The target is a DUF1090 domain-containing protein from Pseudomonas.

Target sequence: MHKPLLVSALLLTSALAYAAGSATQPLSGCAGKRHAISEQLEIAKSYGNSNQQAGLEKELKAVEEHCNDADLRAEREAKVVKAVEEVDEREMDLREALAEGNQNDISKRQHKLQESRTELQRARDELGQ

Starting binder: SVKERRRLRRAGRILRRRIRDLVMAVRALRRGDPPEARRTLQQMEREDADDAEDDAEDEADAA

In silico complex, binder last:
């Protein structure tokens, strides 16, 4: 085993990744949405999936003609607000179930609360894009 | 009772949520994003199924 070669490779890889990340800002909002659809479209074309290709072309045209960054951000913010309200409701349901002591209801409310927390995280992640 | 209060609170939440989701779907259509409007409506359907499950479980527990 030649440990010096592995160390050298790691340093070069880290330097390239760091420089690339610092040089450009990630695409976000409508530009990010166009880029993601275009990438999926090229994949569909490469596999000859004509139904997926047609759907992606229609979606890309709609984004090019109608996507607005302020409206997209407002939509994503509204999804976060909705998700926060759902978590609050599920927490209240669980609190009531705990006070009543019904084990099946407690288990159900815990599961629903976990699902709503997962959805909130997804909405927050989408807003950051 | 606890279950009756929860059912009334759930009904109020469902109404507010449906109004919000319909407003969001209309806004998506006005900005030319029918796929997003469709996703919003599909989420409403999933939420309705979840609420129906809750109602069925509350009825079973009451028996």
């Amino acid at each position: 085993m030649h440990k010096p070669l592995l160390v050298s490779a790691l340093l070069l890889t880290s330097a390239l990744a760091y420089a690339a990340g610092s040089a450009t800002q990630p695409l976000s909002g409508c530009a990010g949405k166009r880029h993601a659809i275009s990438e999926q479209l090229e994949i569909a074309k490469s596999y000859g999936n004509s139904n997926q290709q047609a759907g992606l072309e229609k979606e890309l045209k709609a984004v090019e003609e109608h996507c607005n960054d302020a409206d997209l951000r407002a939509e994503r913010e509204a999804k976060v607000v909705k998700a926060v309200e759902e978590v609050d409701e599920r927490e209240m349901d669980l609190r009531e179930a705990l006070a009543e002591g019904n084990q099946n209801d407690i288990s159900k409310r815990q599961h629903k609360l976990q699902e709503s927390r997962t959805e909130l995280q997804r909405a927050r992640d989408e807003l950051g894009q | 009772s606890v279950k009756e209060r929860r059912r009334l609170r759930r009904a109020g939440r469902i109404l507010r949520r449906r109004i919000r989701d319909l407003v969001m779907a209309v806004r998506a259509l006005r900005r030319g994003d029918p796929p997003e409007a469709r996703r919003t409506l599909q989420q409403m359907e999933r939420e309705d199924a979840d609420d129906a499950e809750d109602d069925a479980e509350d009825e079973a527990d009451a028996a």

All structures and outcomes here are computed rather than measured, with each effect judged at the predicted binding interface.

Q: With the starting binder as the reference, what comes of changing its aspartate 21 to asparagine, methionine 24 to phenylalanine and arginine 39 to glutamate?

A: Predicted binding is about the same, so the reference stays. In the binder's first helix, Phe24 keeps methionine's packing on target Ala78 and Lys79 and adds Glu75, but Asn21 gives up a salt bridge to target Lys82. In the second helix, Glu39 removes a positive charge near target Lys33 without finding a partner. Gains and losses may cancel.

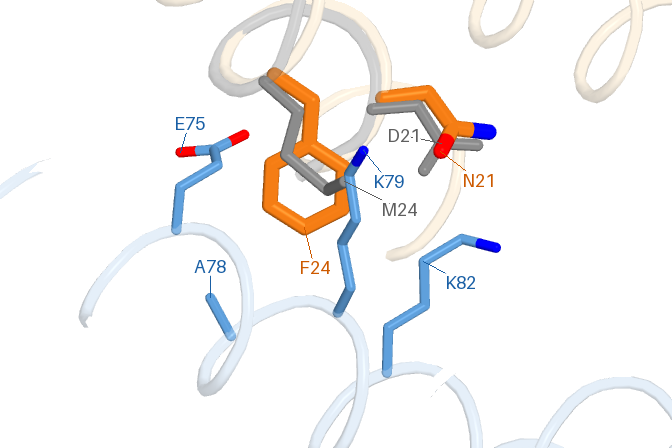
Methionine 24 to phenylalanine and aspartate 21 to asparagine, with old side chains gray, new ones orange, and target Glu75, Ala78, Lys79 and Lys82 blue. Dashes in these pictures mark polar contacts in a single prediction; some don't hold up in repeat predictions, and the text doesn't count them.

Q: What happens with glycine 32 to glutamate and glutamate 57 to aspartate?

A: Predicted binding is weaker, and the mutant cannot be placed reliably on the target. Binder Gly32, in the loop between the helices, only grazes target Ala62 and His66, while Glu57, in the second helix, pairs with target Lys108 and Arg109. This mutant alone cannot show which replacement is responsible.

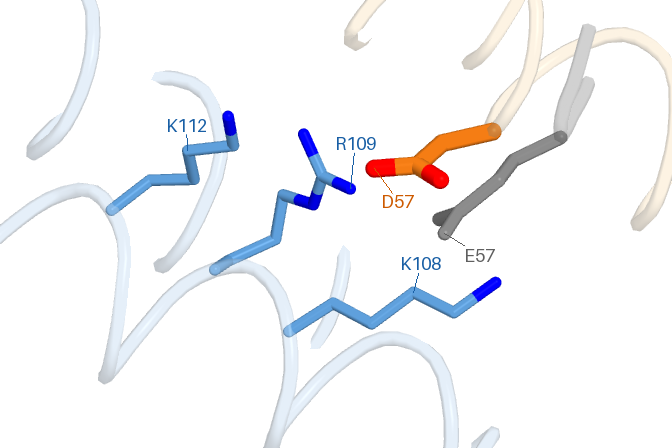
Glutamate 57 to aspartate, beside target Lys108, Arg109 and Lys112.

Q: What does glutamate 57 to aspartate do alone?

A: It leaves predicted binding essentially unchanged and is not kept. The shorter acid still packs against target Lys108 and forms salt bridges with Lys108 and Arg109. That points to binder Glu32 as the likely cause of the previous loss.

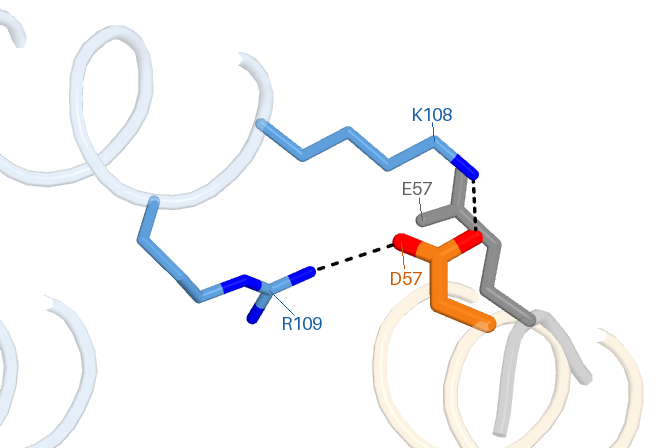
Glutamate 57 to aspartate, with target Lys108 and Arg109.

Q: How does arginine 9 to phenylalanine, in the first helix, fare?

A: The mutant has weaker predicted binding and no dependable placement. Binder Arg9 lies against target Glu89 and Met92 and forms salt bridges with Glu89, Asp93 and Glu96. A phenyl ring might suit the methionine, but it offers those acids no opposite charge, which probably explains the loss.

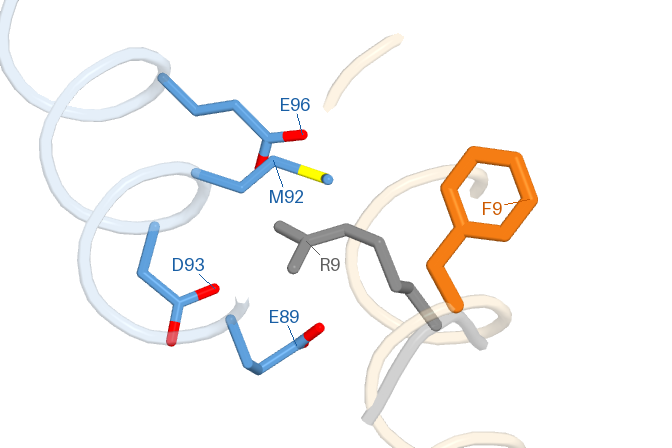
Arginine 9 to phenylalanine, overlaid on the reference pose near target Glu89, Met92, Asp93 and Glu96.

Q: What about arginine 9 to aspartate with arginine 13 to lysine?

A: Predicted binding is again weaker, with the pose uncertain. Binder Asp9 would face the same acidic patch and presumably be repelled. One turn along, binder Lys13 keeps the charge with which arginine pairs with target Glu89, so it seems the milder replacement, though the two are not separated.

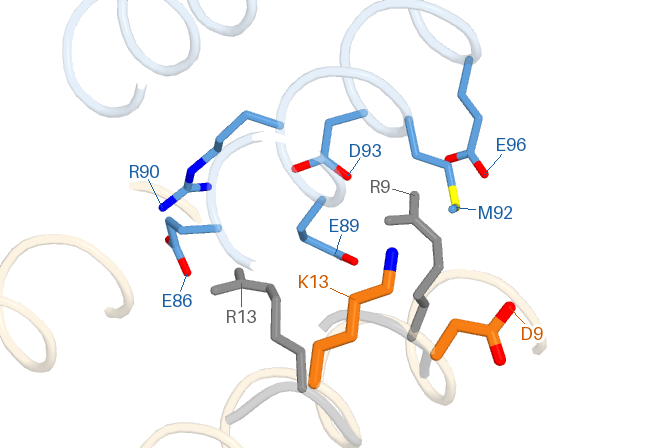
Arginine 9 to aspartate and arginine 13 to lysine, overlaid on the reference pose near target Glu86, Glu89, Arg90, Asp93 and Glu96.

Q: What follows from glycine 32 to asparagine?

A: Predicted binding weakens, and no trustworthy pose emerges. The glycine's faint contacts with target Ala62 and His66 do not explain this. Glycine allows backbone angles that are harder for other residues, so both asparagine and glutamate may disturb the binder's turn.

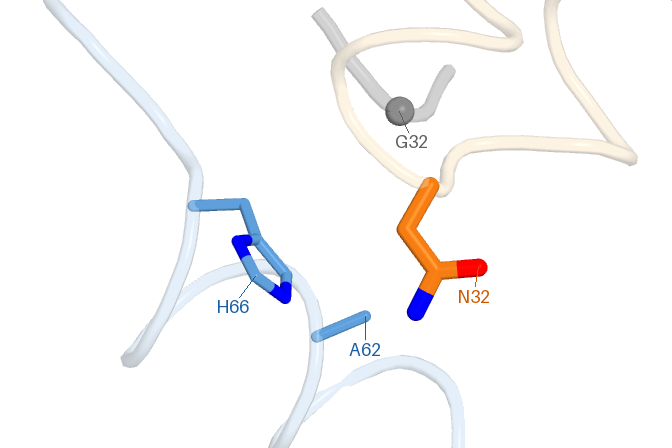
Glycine 32 to asparagine, near target Ala62 and His66.

Q: What is the effect of arginine 20 to glutamine with methionine 24 to phenylalanine?

A: Predicted binding is stronger, and this mutant becomes the reference. Binder Gln20 loses a salt bridge to target Glu85 but still rests on Lys82, while binder Phe24 again spreads across target Glu75, Ala78 and Lys79. Binder Arg31 shifts its packing from target Glu75 to Cys67. The broad ring may help, as may removing a positive charge beside target Lys82. Neither is tested alone, and Phe24 in different company brings no net gain in the first mutant.

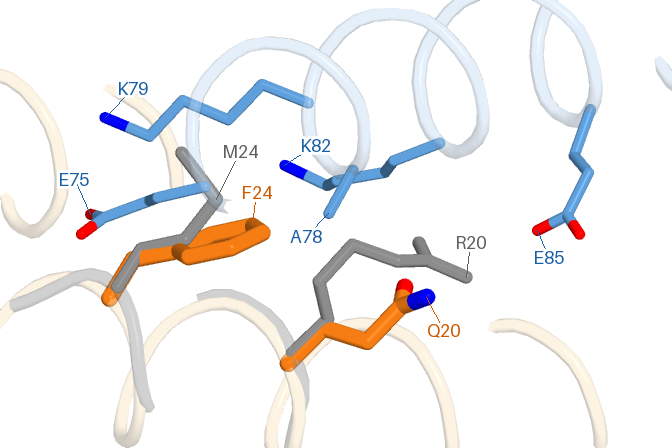
Methionine 24 to phenylalanine and arginine 20 to glutamine, with target Glu75, Ala78, Lys79, Lys82 and Glu85.

Q: Near the end of the first helix, what does arginine 30 to tyrosine do?

A: It gives stronger predicted binding and is carried into the reference. Where arginine only brushes target Ala62 and His66, binder Tyr30 packs against His66 and hydrogen-bonds to it. A flat, polar ring appears to fit this histidine better than a flexible charged chain does.

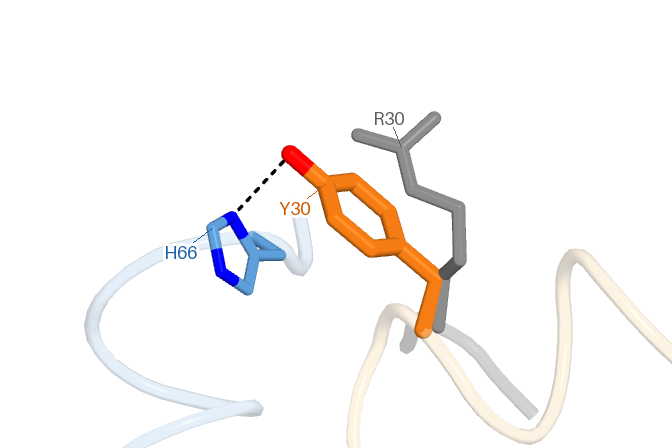
Arginine 30 to tyrosine, beside target His66.

Q: What results from valine 2 to tyrosine, tyrosine 30 to histidine and glutamate 57 to aspartate?

A: Together they make predicted binding stronger, and all three enter the reference. At the start of the first helix, binder Tyr2 retains valine's packing on target Glu96 and Glu100 and adds hydrogen bonds to Asn102 and Asp105. Binder His30 stays against target His66 without the hydrogen bond. Binder Asp57 forms salt bridges with target Lys108 and Arg109, where the outgoing glutamate bridges only to Arg109. The new bonds from Tyr2 are a plausible source of the gain, but this mutant does not isolate them.

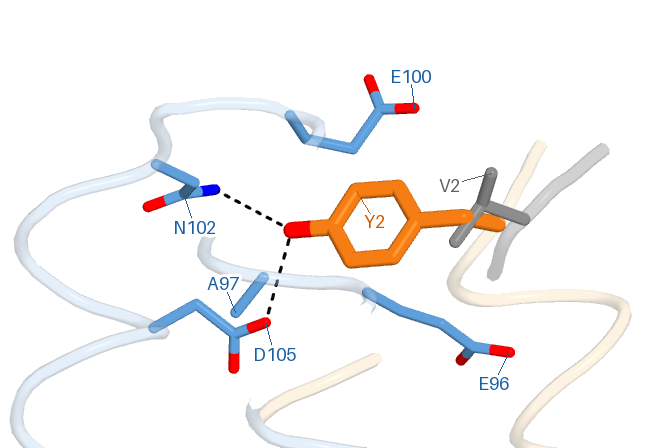
Valine 2 to tyrosine, with target Glu96, Ala97, Glu100, Asn102 and Asp105.

Q: How does the binder respond to lysine 3 to methionine, arginine 6 to aspartate and glutamine 20 to valine?

A: Predicted binding is much weaker. In the reference, binder Lys3 packs on target Asp105, and binder Arg6 pairs with that acid while touching target Asp93. Neither replacement holds a contact, and binder Val20 scarcely reaches target Lys82. Binder Tyr2 also loses its packing and its bond to target Asn102. Removing two positive charges and adding an acid probably loosens this end of the helix from an acidic surface.

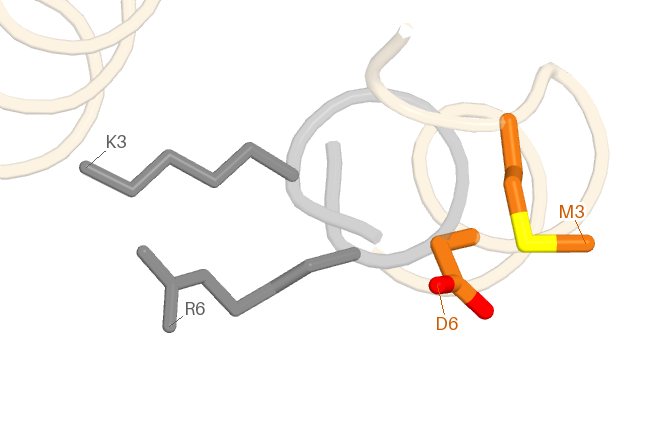
Arginine 6 to aspartate and lysine 3 to methionine, with the reference overlaid on the mutant's pose.

Q: What happens with arginine 6 to glutamate, arginine 9 to serine and aspartate 33 to isoleucine?

A: The result is far weaker predicted binding, with no reliable pose. The two binder arginines supply salt bridges to target Glu89, Asp93, Glu96 and Asp105, and the binder's loop residue Asp33 pairs with target Lys33. None of the replacements can preserve those charge pairs, which likely accounts for the drop, though their shares are unknown.

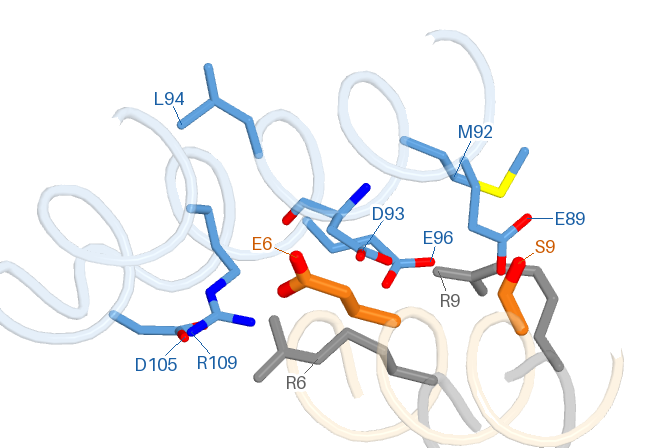
Arginine 6 to glutamate and arginine 9 to serine, overlaid on the reference pose near target Glu89, Asp93, Glu96, Asp105 and Arg109.

Q: What about arginine 6 to tyrosine, arginine 31 to methionine and glutamate 53 to isoleucine?

A: Predicted binding weakens sharply. Binder Tyr6 packs on target Asp93 and Arg109 but lacks the salt bridge to Asp105. Binder Met31 keeps contact with target Leu72 while losing Cys67 and the bridge to Glu75, and binder Ile53 gives up the bridge to target Lys112. Both replaced arginines sit near positive target residues, yet relieving that repulsion apparently cannot repay the lost pairs.

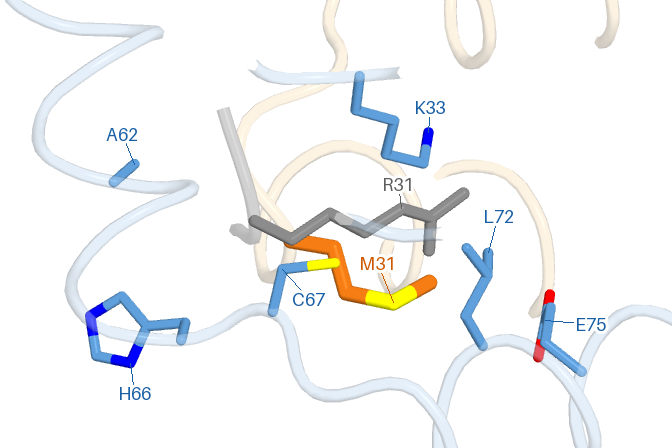
Arginine 31 to methionine, among target Lys33, His66, Cys67, Leu72 and Glu75.

Q: What do lysine 3 to asparagine and glutamate 47 to aspartate do together?

A: They make predicted binding much weaker. Binder Asn3 loses the contact with target Asp105, and Asp47, in the second helix, no longer pairs with target Lys82 despite keeping its charge. Binder Tyr2 also loses its hydrogen bonds. Both replacements shorten the side chain, so reach may matter at either site or both.

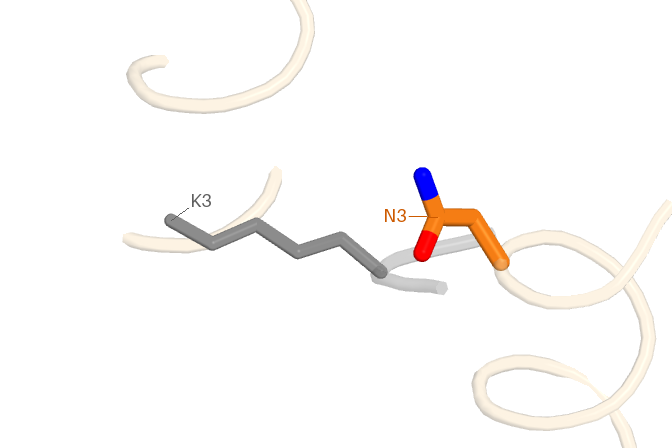
Lysine 3 to asparagine, with the reference overlaid on the mutant's pose.

Q: What comes of tyrosine 2 to valine, aspartate 21 to asparagine and histidine 30 to arginine?

A: Predicted binding is weaker. Binder Val2 retains only the packing on target Glu96, binder Asn21 loses the salt bridge to target Lys82, and binder Arg30 merely skims target Ala62 and His66. Any of these losses could contribute.

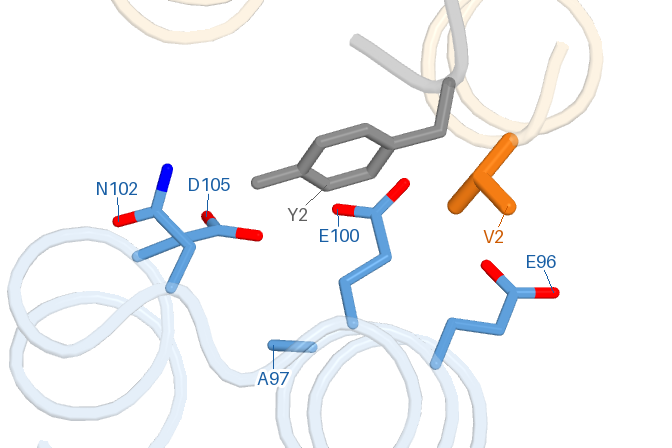
Tyrosine 2 to valine, with target Glu96, Ala97, Glu100, Asn102 and Asp105.

Q: And with just tyrosine 2 to valine and histidine 30 to arginine?

A: Predicted binding is still weaker than the reference's, so the decline does not require binder Asn21. Here Val2 packs on both target Glu96 and Glu100, but its side chain cannot hydrogen-bond to Asn102 or Asp105. Binder Arg30 again makes little contact with target His66, suggesting that one or both of the replaced rings are useful.

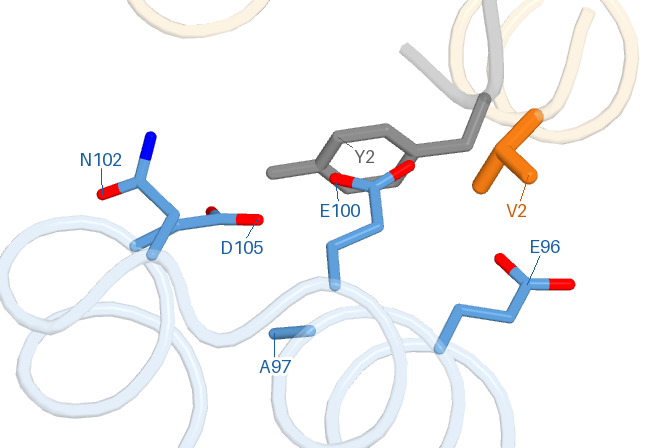
Tyrosine 2 to valine, near target Glu96, Glu100, Asn102 and Asp105.

Q: What does tyrosine 2 to asparagine do by itself?

A: This single replacement leaves predicted binding far weaker. Binder Asn2 holds none of tyrosine's packing or hydrogen bonds, and binder Arg6 moves from target Asp93 and Asp105 to Glu96. Polarity alone seems insufficient. Valine offers packing and asparagine a polar group, whereas tyrosine both packs and reaches the hydrogen-bond partners.

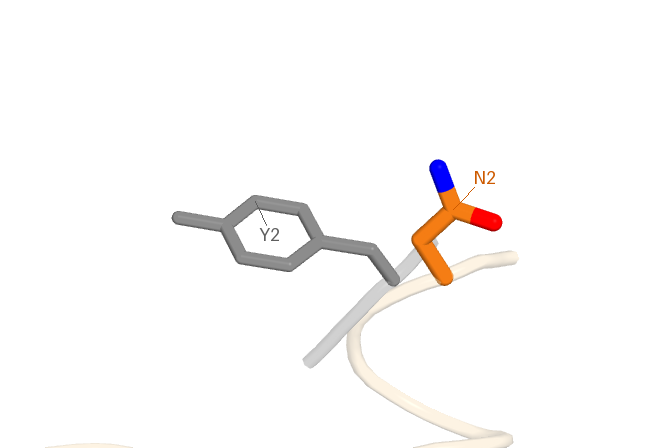
Tyrosine 2 to asparagine, with the reference overlaid on the mutant's pose.

Q: How do arginine 13 to tyrosine, glutamate 53 to tyrosine and aspartate 54 to leucine fare?

A: Predicted binding is much weaker, and the mutant's position is uncertain. In the reference, binder Arg13 pairs with target Glu85 and Glu86 and hydrogen-bonds to the backbone of Lys82. Binder Glu53 pairs with target Lys112, and binder Asp54 with target Arg90, Arg109 and Lys112. Neutral replacements probably undo the charge matching on both helices at once.

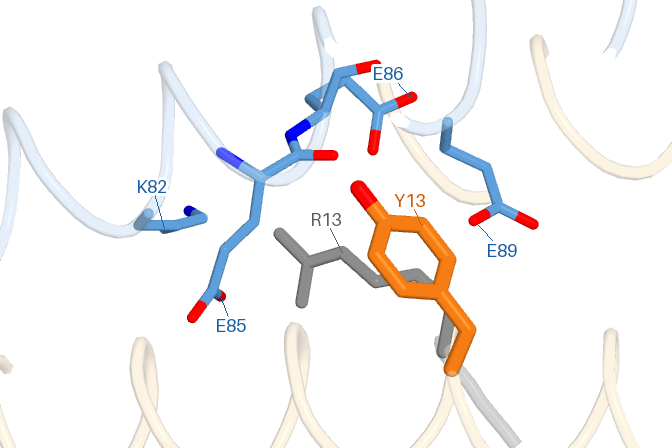
Arginine 13 to tyrosine, overlaid on the reference pose near target Lys82, Glu85, Glu86 and Glu89.

Q: What is the effect of histidine 30 to leucine?

A: Predicted binding becomes weaker, and the reference stands. Binder His30 packs against target His66, whereas leucine, like arginine, only grazes Ala62 and His66. Since tyrosine also packs there, a flat polar ring seems to matter more than hydrophobic bulk.

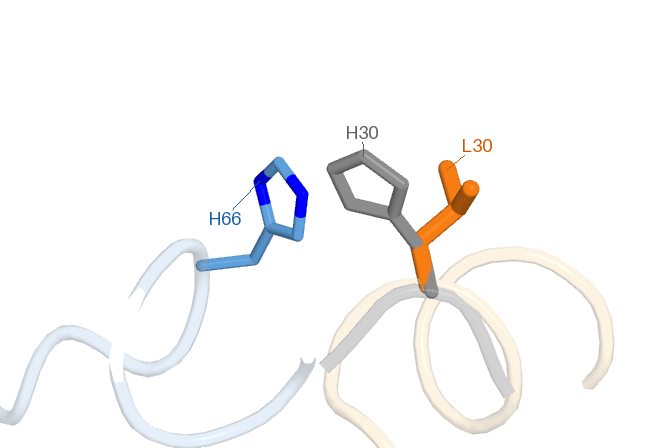
Histidine 30 to leucine, beside target His66.

The best design overall is the ninth mutant, with a confidently modelled interface and much stronger predicted binding than the start. It carries valine 2 to tyrosine, arginine 20 to glutamine, methionine 24 to phenylalanine, arginine 30 to histidine and glutamate 57 to aspartate.

Final binder: SYKERRRLRRAGRILRRRIQDLVFAVRALHRGDPPEARRTLQQMEREDADDAEDDADDEADAA

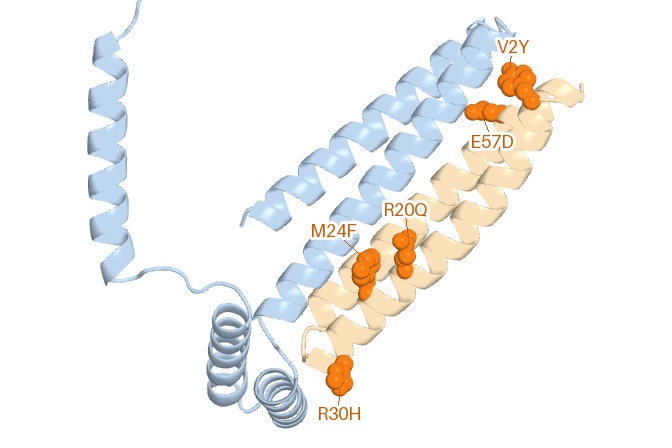
The final complex, with the target pale blue, the binder pale orange and side chains that differ from the start as orange spheres.

Against this target, the predictions favor a binder that matches two oppositely charged surfaces. On the first helix, basic residues at positions 3, 6, 9 and 13 face the target's acids from Glu85 to Asp105. On the second, acids at 50, 53, 54 and 57 face target Arg90, Lys108, Arg109 and Lys112, with either acid serving at 57. Binder Asp21 and Glu47 pair with target Lys82, and binder Arg31 and Asp33 with target Glu75 and Lys33, respectively.

They also favor rings at particular binder sites: tyrosine at 2 to pack and hydrogen-bond, and histidine or tyrosine at 30 against target His66. Phenylalanine at 24, lying over target Glu75, Ala78 and Lys79, is favored in combination with glutamine at 20. They disfavor replacing binder Gly32, shrinking position 2, putting leucine or arginine at 30, and removing the charge at 9. Mutants that neutralize, reverse or shorten several of the charged contact residues together also tend toward weaker predicted binding, often by a wide margin.